Side-chain changes in a nanobody against an AA1-like domain-containing protein

The target was an AA1-like domain-containing protein from Sordariomycetidae, possibly one domain of it: MLSLVQLLTTTLLLYTASSSPVSPRHGDDGPACPAKPPHGGKCWKDILALEWKVHGFDYHASYIFSTPAHQNSWGYVNFNLTNNVVPYTATCSASSNQLSEFFFGTMEYPCTLPSTAPAGSAVSFKFSRPTGQLDIKETIICNENKITGDFVASGAKNLTLTCTNTYYQNPNWTIGQIYSDQEVKCTPVDVTIKPSQIVA

The starting nanobody, numbered sequentially along its chain: QVQLQESGGGLVQPGGSLRLSCAASGSISSISFMGWYRQAPGKQREQVATIISSRFIDYADSVKGRFTISRDNAKNTVYLQMNSLKPEDTAVYYCNAVRWSGNDGAVESWGQGTQVTVSS

Backbone model:
Amino acid sequence: MLSLVQLLTTTLLLYTASSSPVSPRHGDDGPACPAKPPHGGKCWKDILALEWKVHGFDYHASYIFSTPAHQNSWGYVNFNLTNNVVPYTATCSASSNQLSEFFFGTMEYPCTLPSTAPAGSAVSFKFSRPTGQLDIKETIICNENKITGDFVASGAKNLTLTCTNTYYQNPNWTIGQIYSDQEVKCTPVDVTIKPSQIVA
Amino acid sequence: QVQLQESGGGLVQPGGSLRLSCAASGSISSISFMGWYRQAPGKQREQVATIISSRFIDYADSVKGRFTISRDNAKNTVYLQMNSLKPEDTAVYYCNAVRWSGNDGAVESWGQGTQVTVSS
Repeated sequence: MLSLVQLLTTTLLLYTASSSPVSPRHGDDGPACPAKPPHGGKCWKDILALEWKVHGFDYHASYIFSTPAHQNSWGYVNFNLTNNVVPYTATCSASSNQLSEFFFGTMEYPCTLPSTAPAGSAVSFKFSRPTGQLDIKETIICNENKITGDFVASGAKNLTLTCTNTYYQNPNWTIGQIYSDQEVKCTPVDVTIKPSQIVA
Repeated sequence: QVQLQESGGGLVQPGGSLRLSCAASGSISSISFMGWYRQAPGKQREQVATIISSRFIDYADSVKGRFTISRDNAKNTVYLQMNSLKPEDTAVYYCNAVRWSGNDGAVESWGQGTQVTVSS
């Protein structure tokens, strides 16, 4: 008998290698469609193969000087997060005006979950612009056979961002006009993150 | 690196009882997933019982009602109480634990096994 981890991995591989689609997606668009199957049957088995999908990770920043000596600058992060265990999407966003670098990997930012998420569900992230490291932490609530339990998963990945930098300075600047504007825009990326720790 | 140490195996008569123990040690950061597997001569290794954080428990059908898995979270130790033992329960019993690595995802650790023999 294969181990629990090997069994789940083998089942997923067999599922993807099957010649026939055995789980058509039946949403609310078809009358008399079968009920949507549970997420992998048992929640804790799905946890063993937990992966996050980061959708459209977007970093951009504006460095604005209203005078040569006065700065109003901000960095922004936005992305959506899904996983193979829960049916809902987390919406993650943050802004920063830290002087040396907008995101230094020290602040934990909460994500927004839909009202359909079980009570106690939570998602947060940290981002380090200098290293590209994105840290994910998620509390997943399993309700199975009248038993409720939570799993706290964490993982990280260093992102490679491709960014453009544009700069404008007003050559005829006078008080009341923007002195300079530097914009950093990075092409959004999609990544998969595996957990490095799960605590129950 | 996680090390698993099984104990409690032995020879017992049909209808008897044994209690297996498995202690986890080493580079652990709160192992939540542990379980018992067995392998009889000439057969593949099969799941016996899995316990996750003392809350989620799964048994093989062949042992339901006779075997009970339990856990001491403070000691990272799991126990398998085996009652009403039958000759077909004769096997080497292995402890298993799961930890995570960011490169590999879920990573299993196994003990060396303990022999359980049920015969008259």

The structures and binding effects here are model predictions, so experiments might show something different.

The first trial made the change R55->Y in the binder's CDR2, where the arginine had lain against target G149 and formed a salt bridge with target D150. Of the two designs, the variant was the better predicted binder, and it became the running best. The tyrosine only grazed target A200, but the binder shifted: its S32 gained a hydrogen bond to the backbone of target I198, and its F33 traded target I47 and F151 for W44 and I198. The benefit probably came from this reseating.

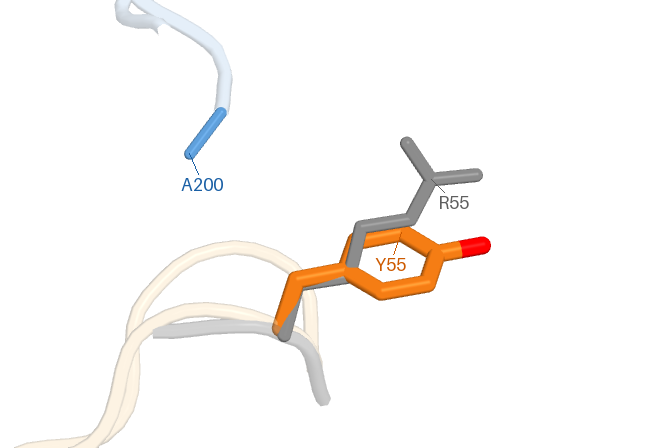
R55->Y near target A200, with the old binder laid onto the new pose (old side chain gray, new one orange, target residues blue). Throughout, dashed lines are the polar contacts of just the one model drawn; the discussion ignores those that don't recur across predictions.

Trial 2 tried D58->W in CDR2. The aspartate had made a salt bridge with target K42 and a hydrogen bond to target W44. With this change, engagement was expected to be badly impaired. No reliable pose emerged, plausibly because a bulky, uncharged ring could not replace those polar interactions.

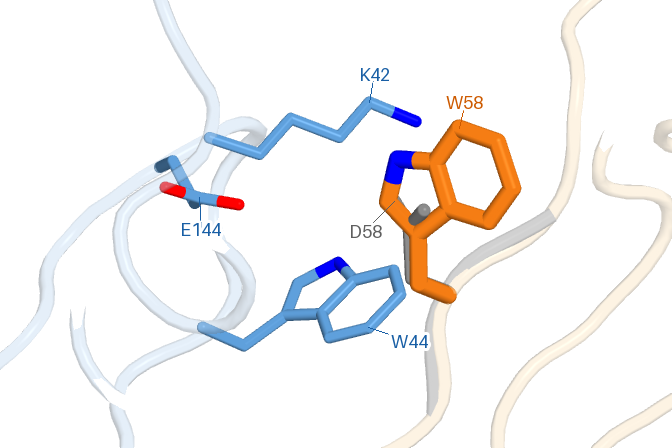
D58->W overlaid on the earlier pose, with target K42, W44 and E144.

Trial 3 combined I52->L and D58->N in CDR2 with G102->E in CDR3. I52 had contacted target W44, F151 and A200, D58 had held target K42 and W44, and G102 had skimmed target K194 to S196. The variant was predicted to bind far less strongly than the running best. Its placement was uncertain. Losing the charge at 58 was one possible cause, though no change was isolated.

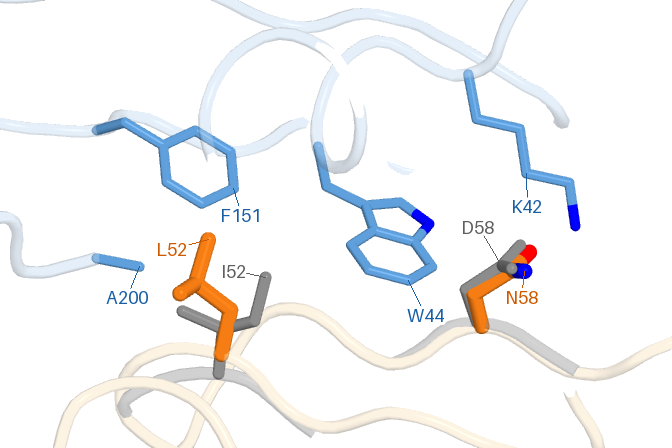
I52->L and D58->N on the earlier pose, with target K42, W44, F151 and A200.

Trial 4 made I52->F alone, replacing the isoleucine beside target W44, F151 and A200. This greatly weakened predicted affinity. The ring met target W44, I47 and F151, but binder F33, T50 and W100 lost target I198, W44 and Q197, respectively. Among these neighbors, the larger side chain may have crowded the interface.

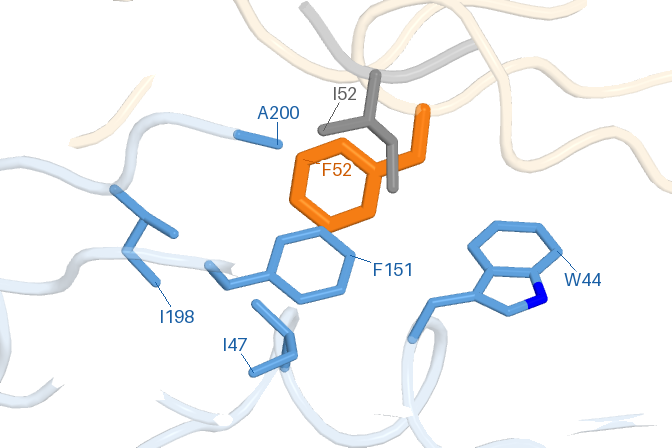
I52->F among target W44, I47, F151, I198 and A200.

Trial 5 introduced A106->P in CDR3, where alanine had rested on target L48. The variant's modelled hold on the target was weaker. Proline hardly reached L48, and the pose moved, separating binder F33, Q47 and I52 from target I198, W44 and A200, respectively. Its rigid backbone may have suited the loop poorly.

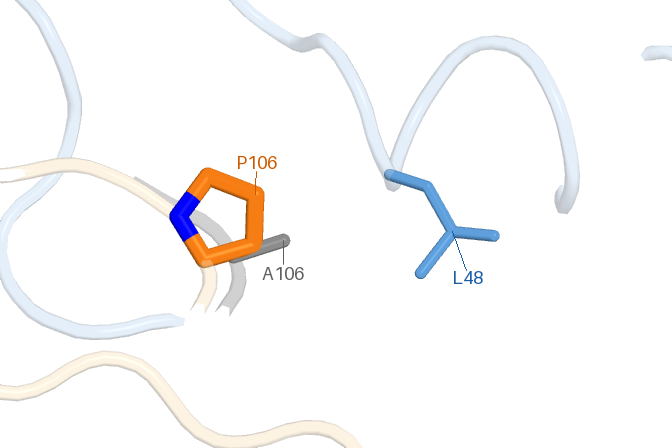
A106->P beside target L48, with the old binder on the new pose.

Trial 6 put A106->I at the same contact with target L48. The change was predicted to strongly disfavor complex formation. No dependable pose was found. Together with the proline result, this suggested a spot best filled by a small residue.

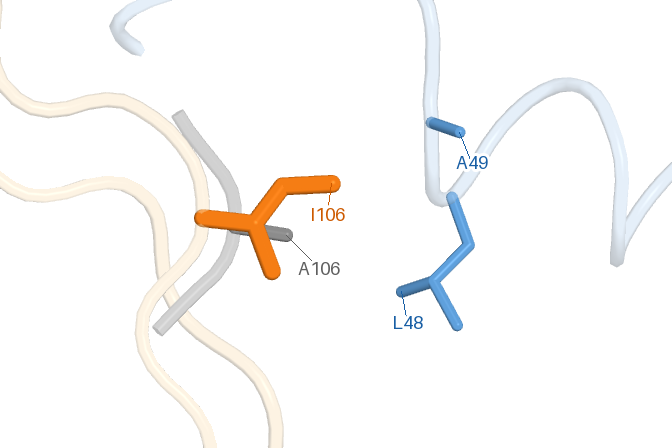
A106->I on the earlier pose, with target L48 and A49.

Trial 7 brought Y55->Q, F56->L and D104->F. F56 in CDR2 had covered target W44, I147, G149 and F151, while Y55 and D104 had only brushed target A200 and K194, respectively. Of the two, the running best was by far the better predicted binder. The variant could not be placed reliably, so its contacts offered no explanation.

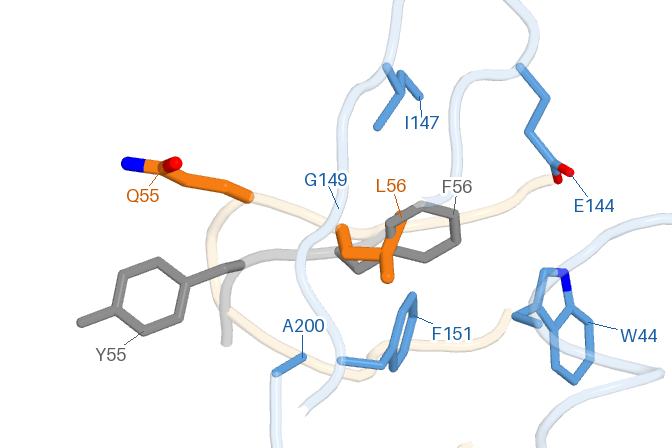
F56->L and Y55->Q on the earlier pose, with target W44, I147, G149, F151 and A200.

Trial 8 tested T50->D, I57->H and S101->R. T50 had sat against target W44, I57 had lacked a steady partner, and S101 had grazed target P195 and S196. With these changes, engagement was expected to suffer greatly. In a shifted pose, binder D50 and D58 formed salt bridges with target K45, while binder F33, Q47 and I52 lost target I198, W44 and A200, respectively. Binder H57 and R101 made only glancing contact. The new charge pairs apparently could not make up for lost packing.

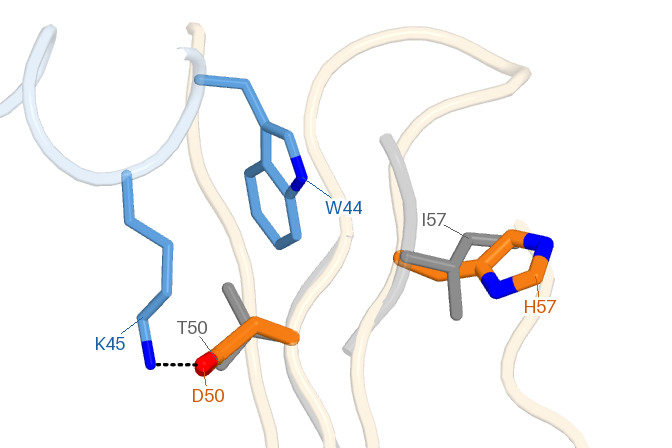
T50->D and I57->H near target W44 and K45, with the old binder on the new pose.

Trial 9 combined I52->F, F56->L and W100->F. I52 and F56 had shared target W44 and F151, and W100 in CDR3 had spanned target L48 and P195 to I198. The variant was computed to bind more strongly than the running best, and all three changes were carried forward. F52 lay on target W44 and F151, L56 kept target I147, G149 and F151 but left W44, and F100 gave up only target Q197. Binder F33 moved from target W44 to F151. Since I52->F alone had fared badly, smaller residues at 56, 100 or both may have made room for its ring.

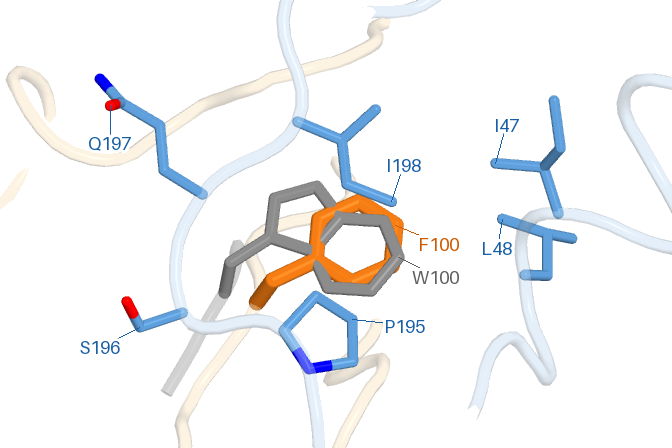
W100->F with target I47, L48 and P195 to I198.

Trial 10 made S32->A, S53->G and L56->G. S32 in CDR1 had hydrogen-bonded to the backbone of target I198, S53 had brushed target A200, and L56 had covered target I147, G149 and F151. Predicted affinity fell sharply. A32 touched I198 without the bond, G56 merely skimmed target T148, and binder Q47 lost its hydrogen bond to target K42. Binder F33 picked up target W44 and I47, but the losses probably outweighed that.

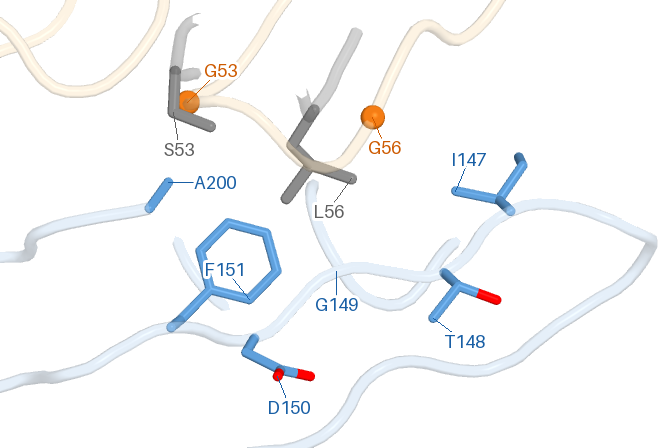
L56->G and S53->G with target I147 to F151 and A200.

Trial 11 tried I57->M, F100->M and S101->W. F100 had pressed on target L48, P195, S196 and I198, while I57 had grazed target I147, and S101 target K194 to S196. The variant's computed hold was much weaker. M100 gained target Q197 but lost L48, M57 had no steady contact, and W101 scarcely reached target S196. Flexible methionine may have been a poor substitute for a flat ring, though the other changes could have contributed.

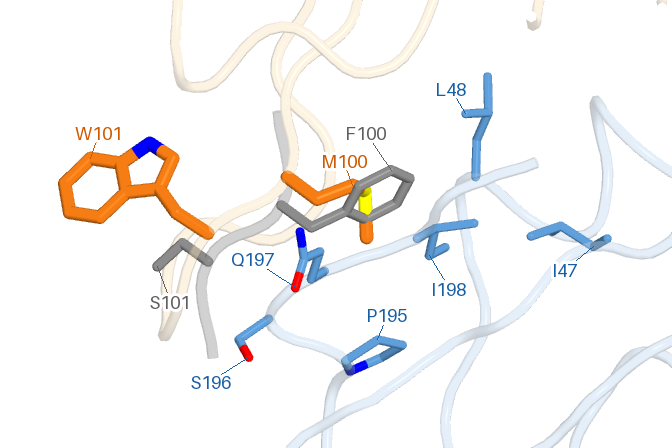
F100->M and S101->W with target I47, L48 and P195 to I198.

Trial 12 introduced F33->I, F52->L and D104->G. F33 in CDR1 had contacted target L48, F151 and I198, F52 had met target W44 and F151, and D104 had brushed target K194. The set was predicted to heavily disfavor complex formation. No clear binding mode remained, perhaps because two rings around target F151 had gone at once.

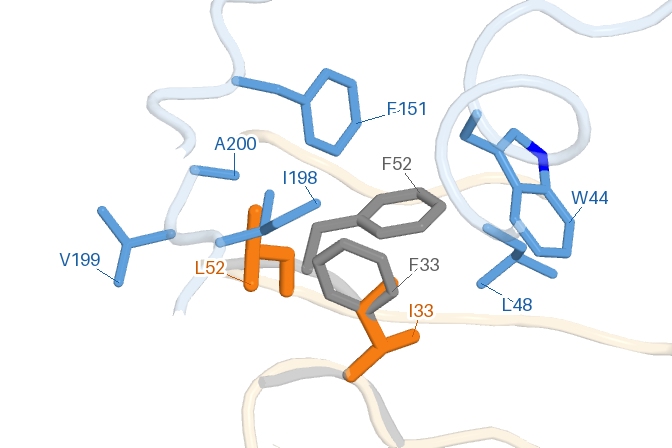
F52->L and F33->I on the earlier pose, with target W44, L48, F151 and I198.

Trial 13 joined F52->L with V98->R and S101->T. F52 had leaned on target W44 and F151, V98 in CDR3 on target L48, and S101 lightly on target K194 to S196. Between the two, the predictions favored the running best by a wide margin. The variant's pose was unresolved. Losing the ring, or putting a long, charged arginine beside a leucine, could have been responsible.

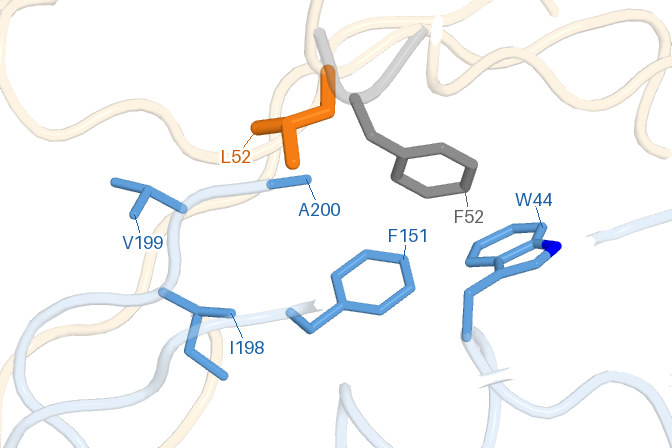
F52->L on the earlier pose, with target W44, F151 and I198 to A200.

Trial 14 made only F52->T, at the contact with target W44 and F151. With this change, engagement was expected to be severely impaired. The binder shifted, and its T52 and S54 hydrogen-bonded to the backbone of target A200. T52 kept target W44, but both it and binder L56 came off target F151, and binder Q47 and D58 lost their bonds to target K42. The ring had apparently helped seat the whole loop.

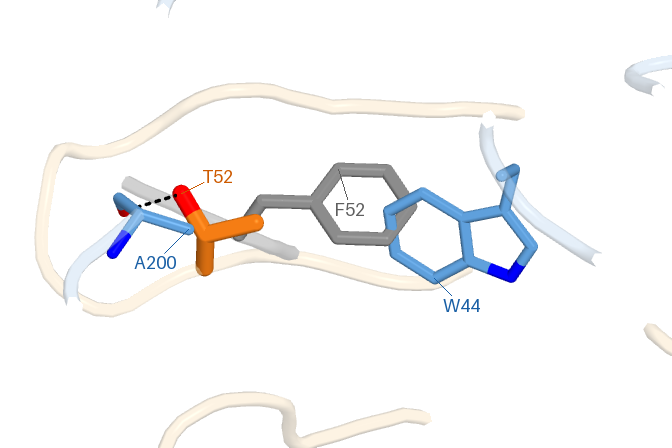
F52->T near target W44 and A200, with the old binder on the new pose.

Trial 15 tested S53->I, G102->V and G105->Y. All three residues had made only light contact: S53 with target A200, G102 with target K194 to S196, and G105 with target K194. The variant was modelled as binding far less strongly than the running best. It had no trustworthy pose to explain why, although CDR3 may have needed its glycines to bend.

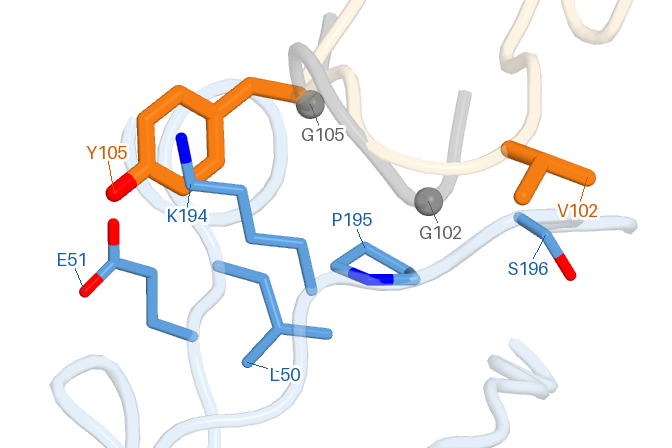
G105->Y and G102->V on the earlier pose, with target L50, E51 and K194 to S196.

Trial 16 brought F33->I, F100->L and G105->Y. Both phenylalanines had rested on target L48 and I198, and G105 had skimmed target K194. These changes greatly reduced predicted affinity. The binder's position was left uncertain. The aliphatic replacements may have covered less surface than the rings, but the lost glycine was also a suspect.

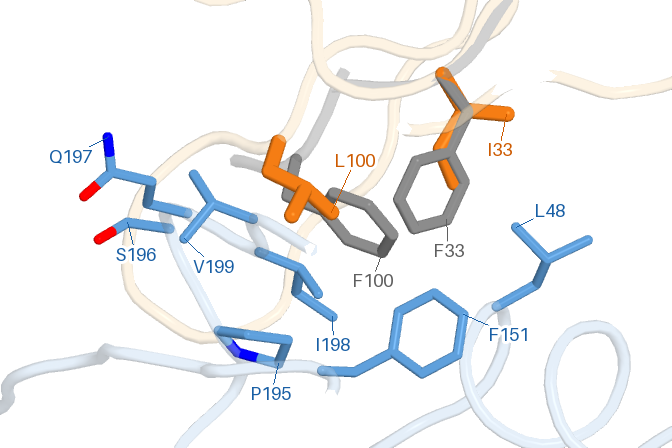
F100->L and F33->I on the earlier pose, with target L48, F151 and P195 to V199.

Trial 17 tried F52->M, D58->S and D104->K. F52 had contacted target W44 and F151, D58 had bonded to target K42 and W44 and touched I147, and D104 had grazed target K194. The variant's expected hold was far weaker. No convincing pose appeared. As with the other replacements of D58, losing the salt bridge was a plausible contributor.

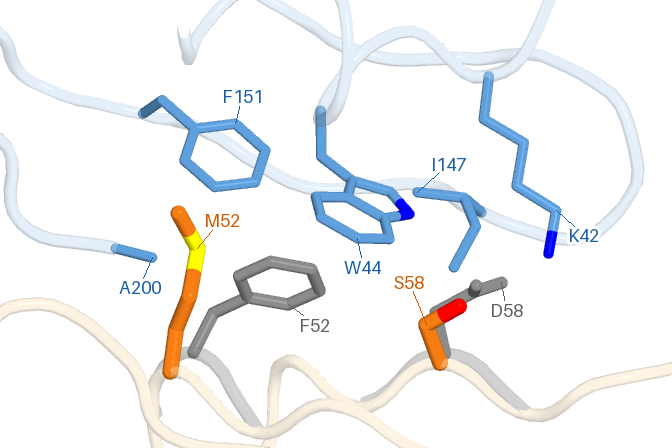
D58->S and F52->M on the earlier pose, with target K42, W44, I147 and F151.

Trial 18 combined S32->Q, F33->Y and T50->R. S32 had bonded to the backbone of target I198, F33 had met target L48, F151 and I198, and T50 had lain against target W44. Complex formation was predicted to be strongly disfavored. The variant could not be positioned with confidence, possibly because larger, polar groups fitted poorly against this mostly nonpolar surface.

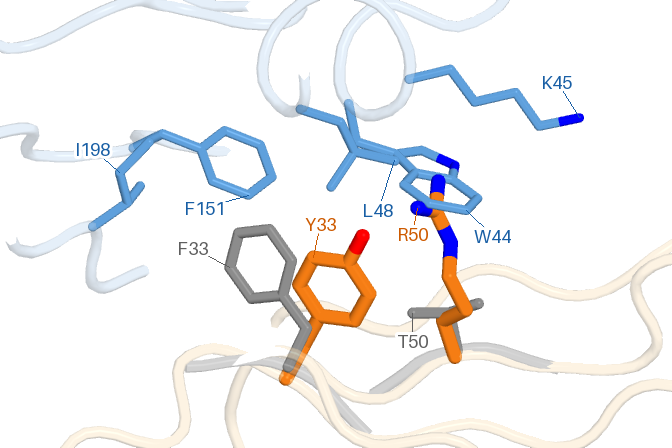
F33->Y and T50->R on the earlier pose, with target W44, K45, L48, F151 and I198.

The best design overall came from trial 9 and carried R55->Y, I52->F, F56->L and W100->F. It was predicted to bind far better than the start, with a confidently modelled interface.

Its sequence: QVQLQESGGGLVQPGGSLRLSCAASGSISSISFMGWYRQAPGKQREQVATIFSSYLIDYADSVKGRFTISRDNAKNTVYLQMNSLKPEDTAVYYCNAVRFSGNDGAVESWGQGTQVTVSS

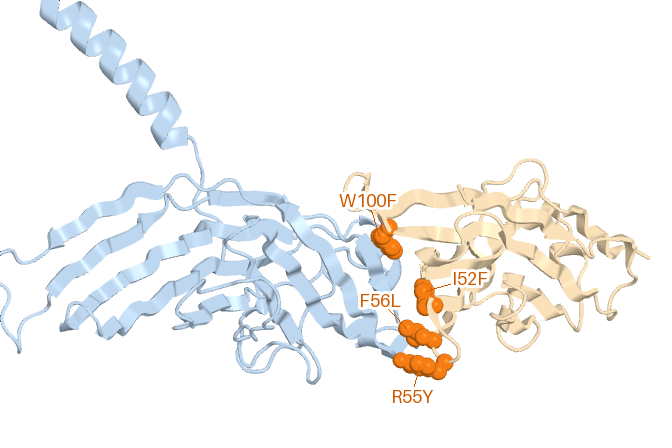
The final complex, with the target pale blue, the binder pale orange and side chains that differ from the start as orange spheres.

The predictions favored a binder that covered the hydrophobic surface around target W44, L48, F151 and I198. That meant phenylalanines at binder positions 33, 52 and 100, leucine at 56, and compact T50, V98 and A106 alongside. Sizes seemed to matter jointly, since the ring at 52 was favored only when it arrived with smaller residues at 56 and 100. Polar contacts completed the interface: binder D58 and framework Q47 engaged target K42 and W44, and binder S32 bonded to the backbone of target I198.

The predictions argued against replacing the acid at binder position 58, putting a small polar residue at 52, or enlarging 106. Less certainly, because those changes came in groups, they also disfavored removing the central rings, stripping the side chain from 56, adding charge at 50 or 98, and replacing the CDR3 glycines.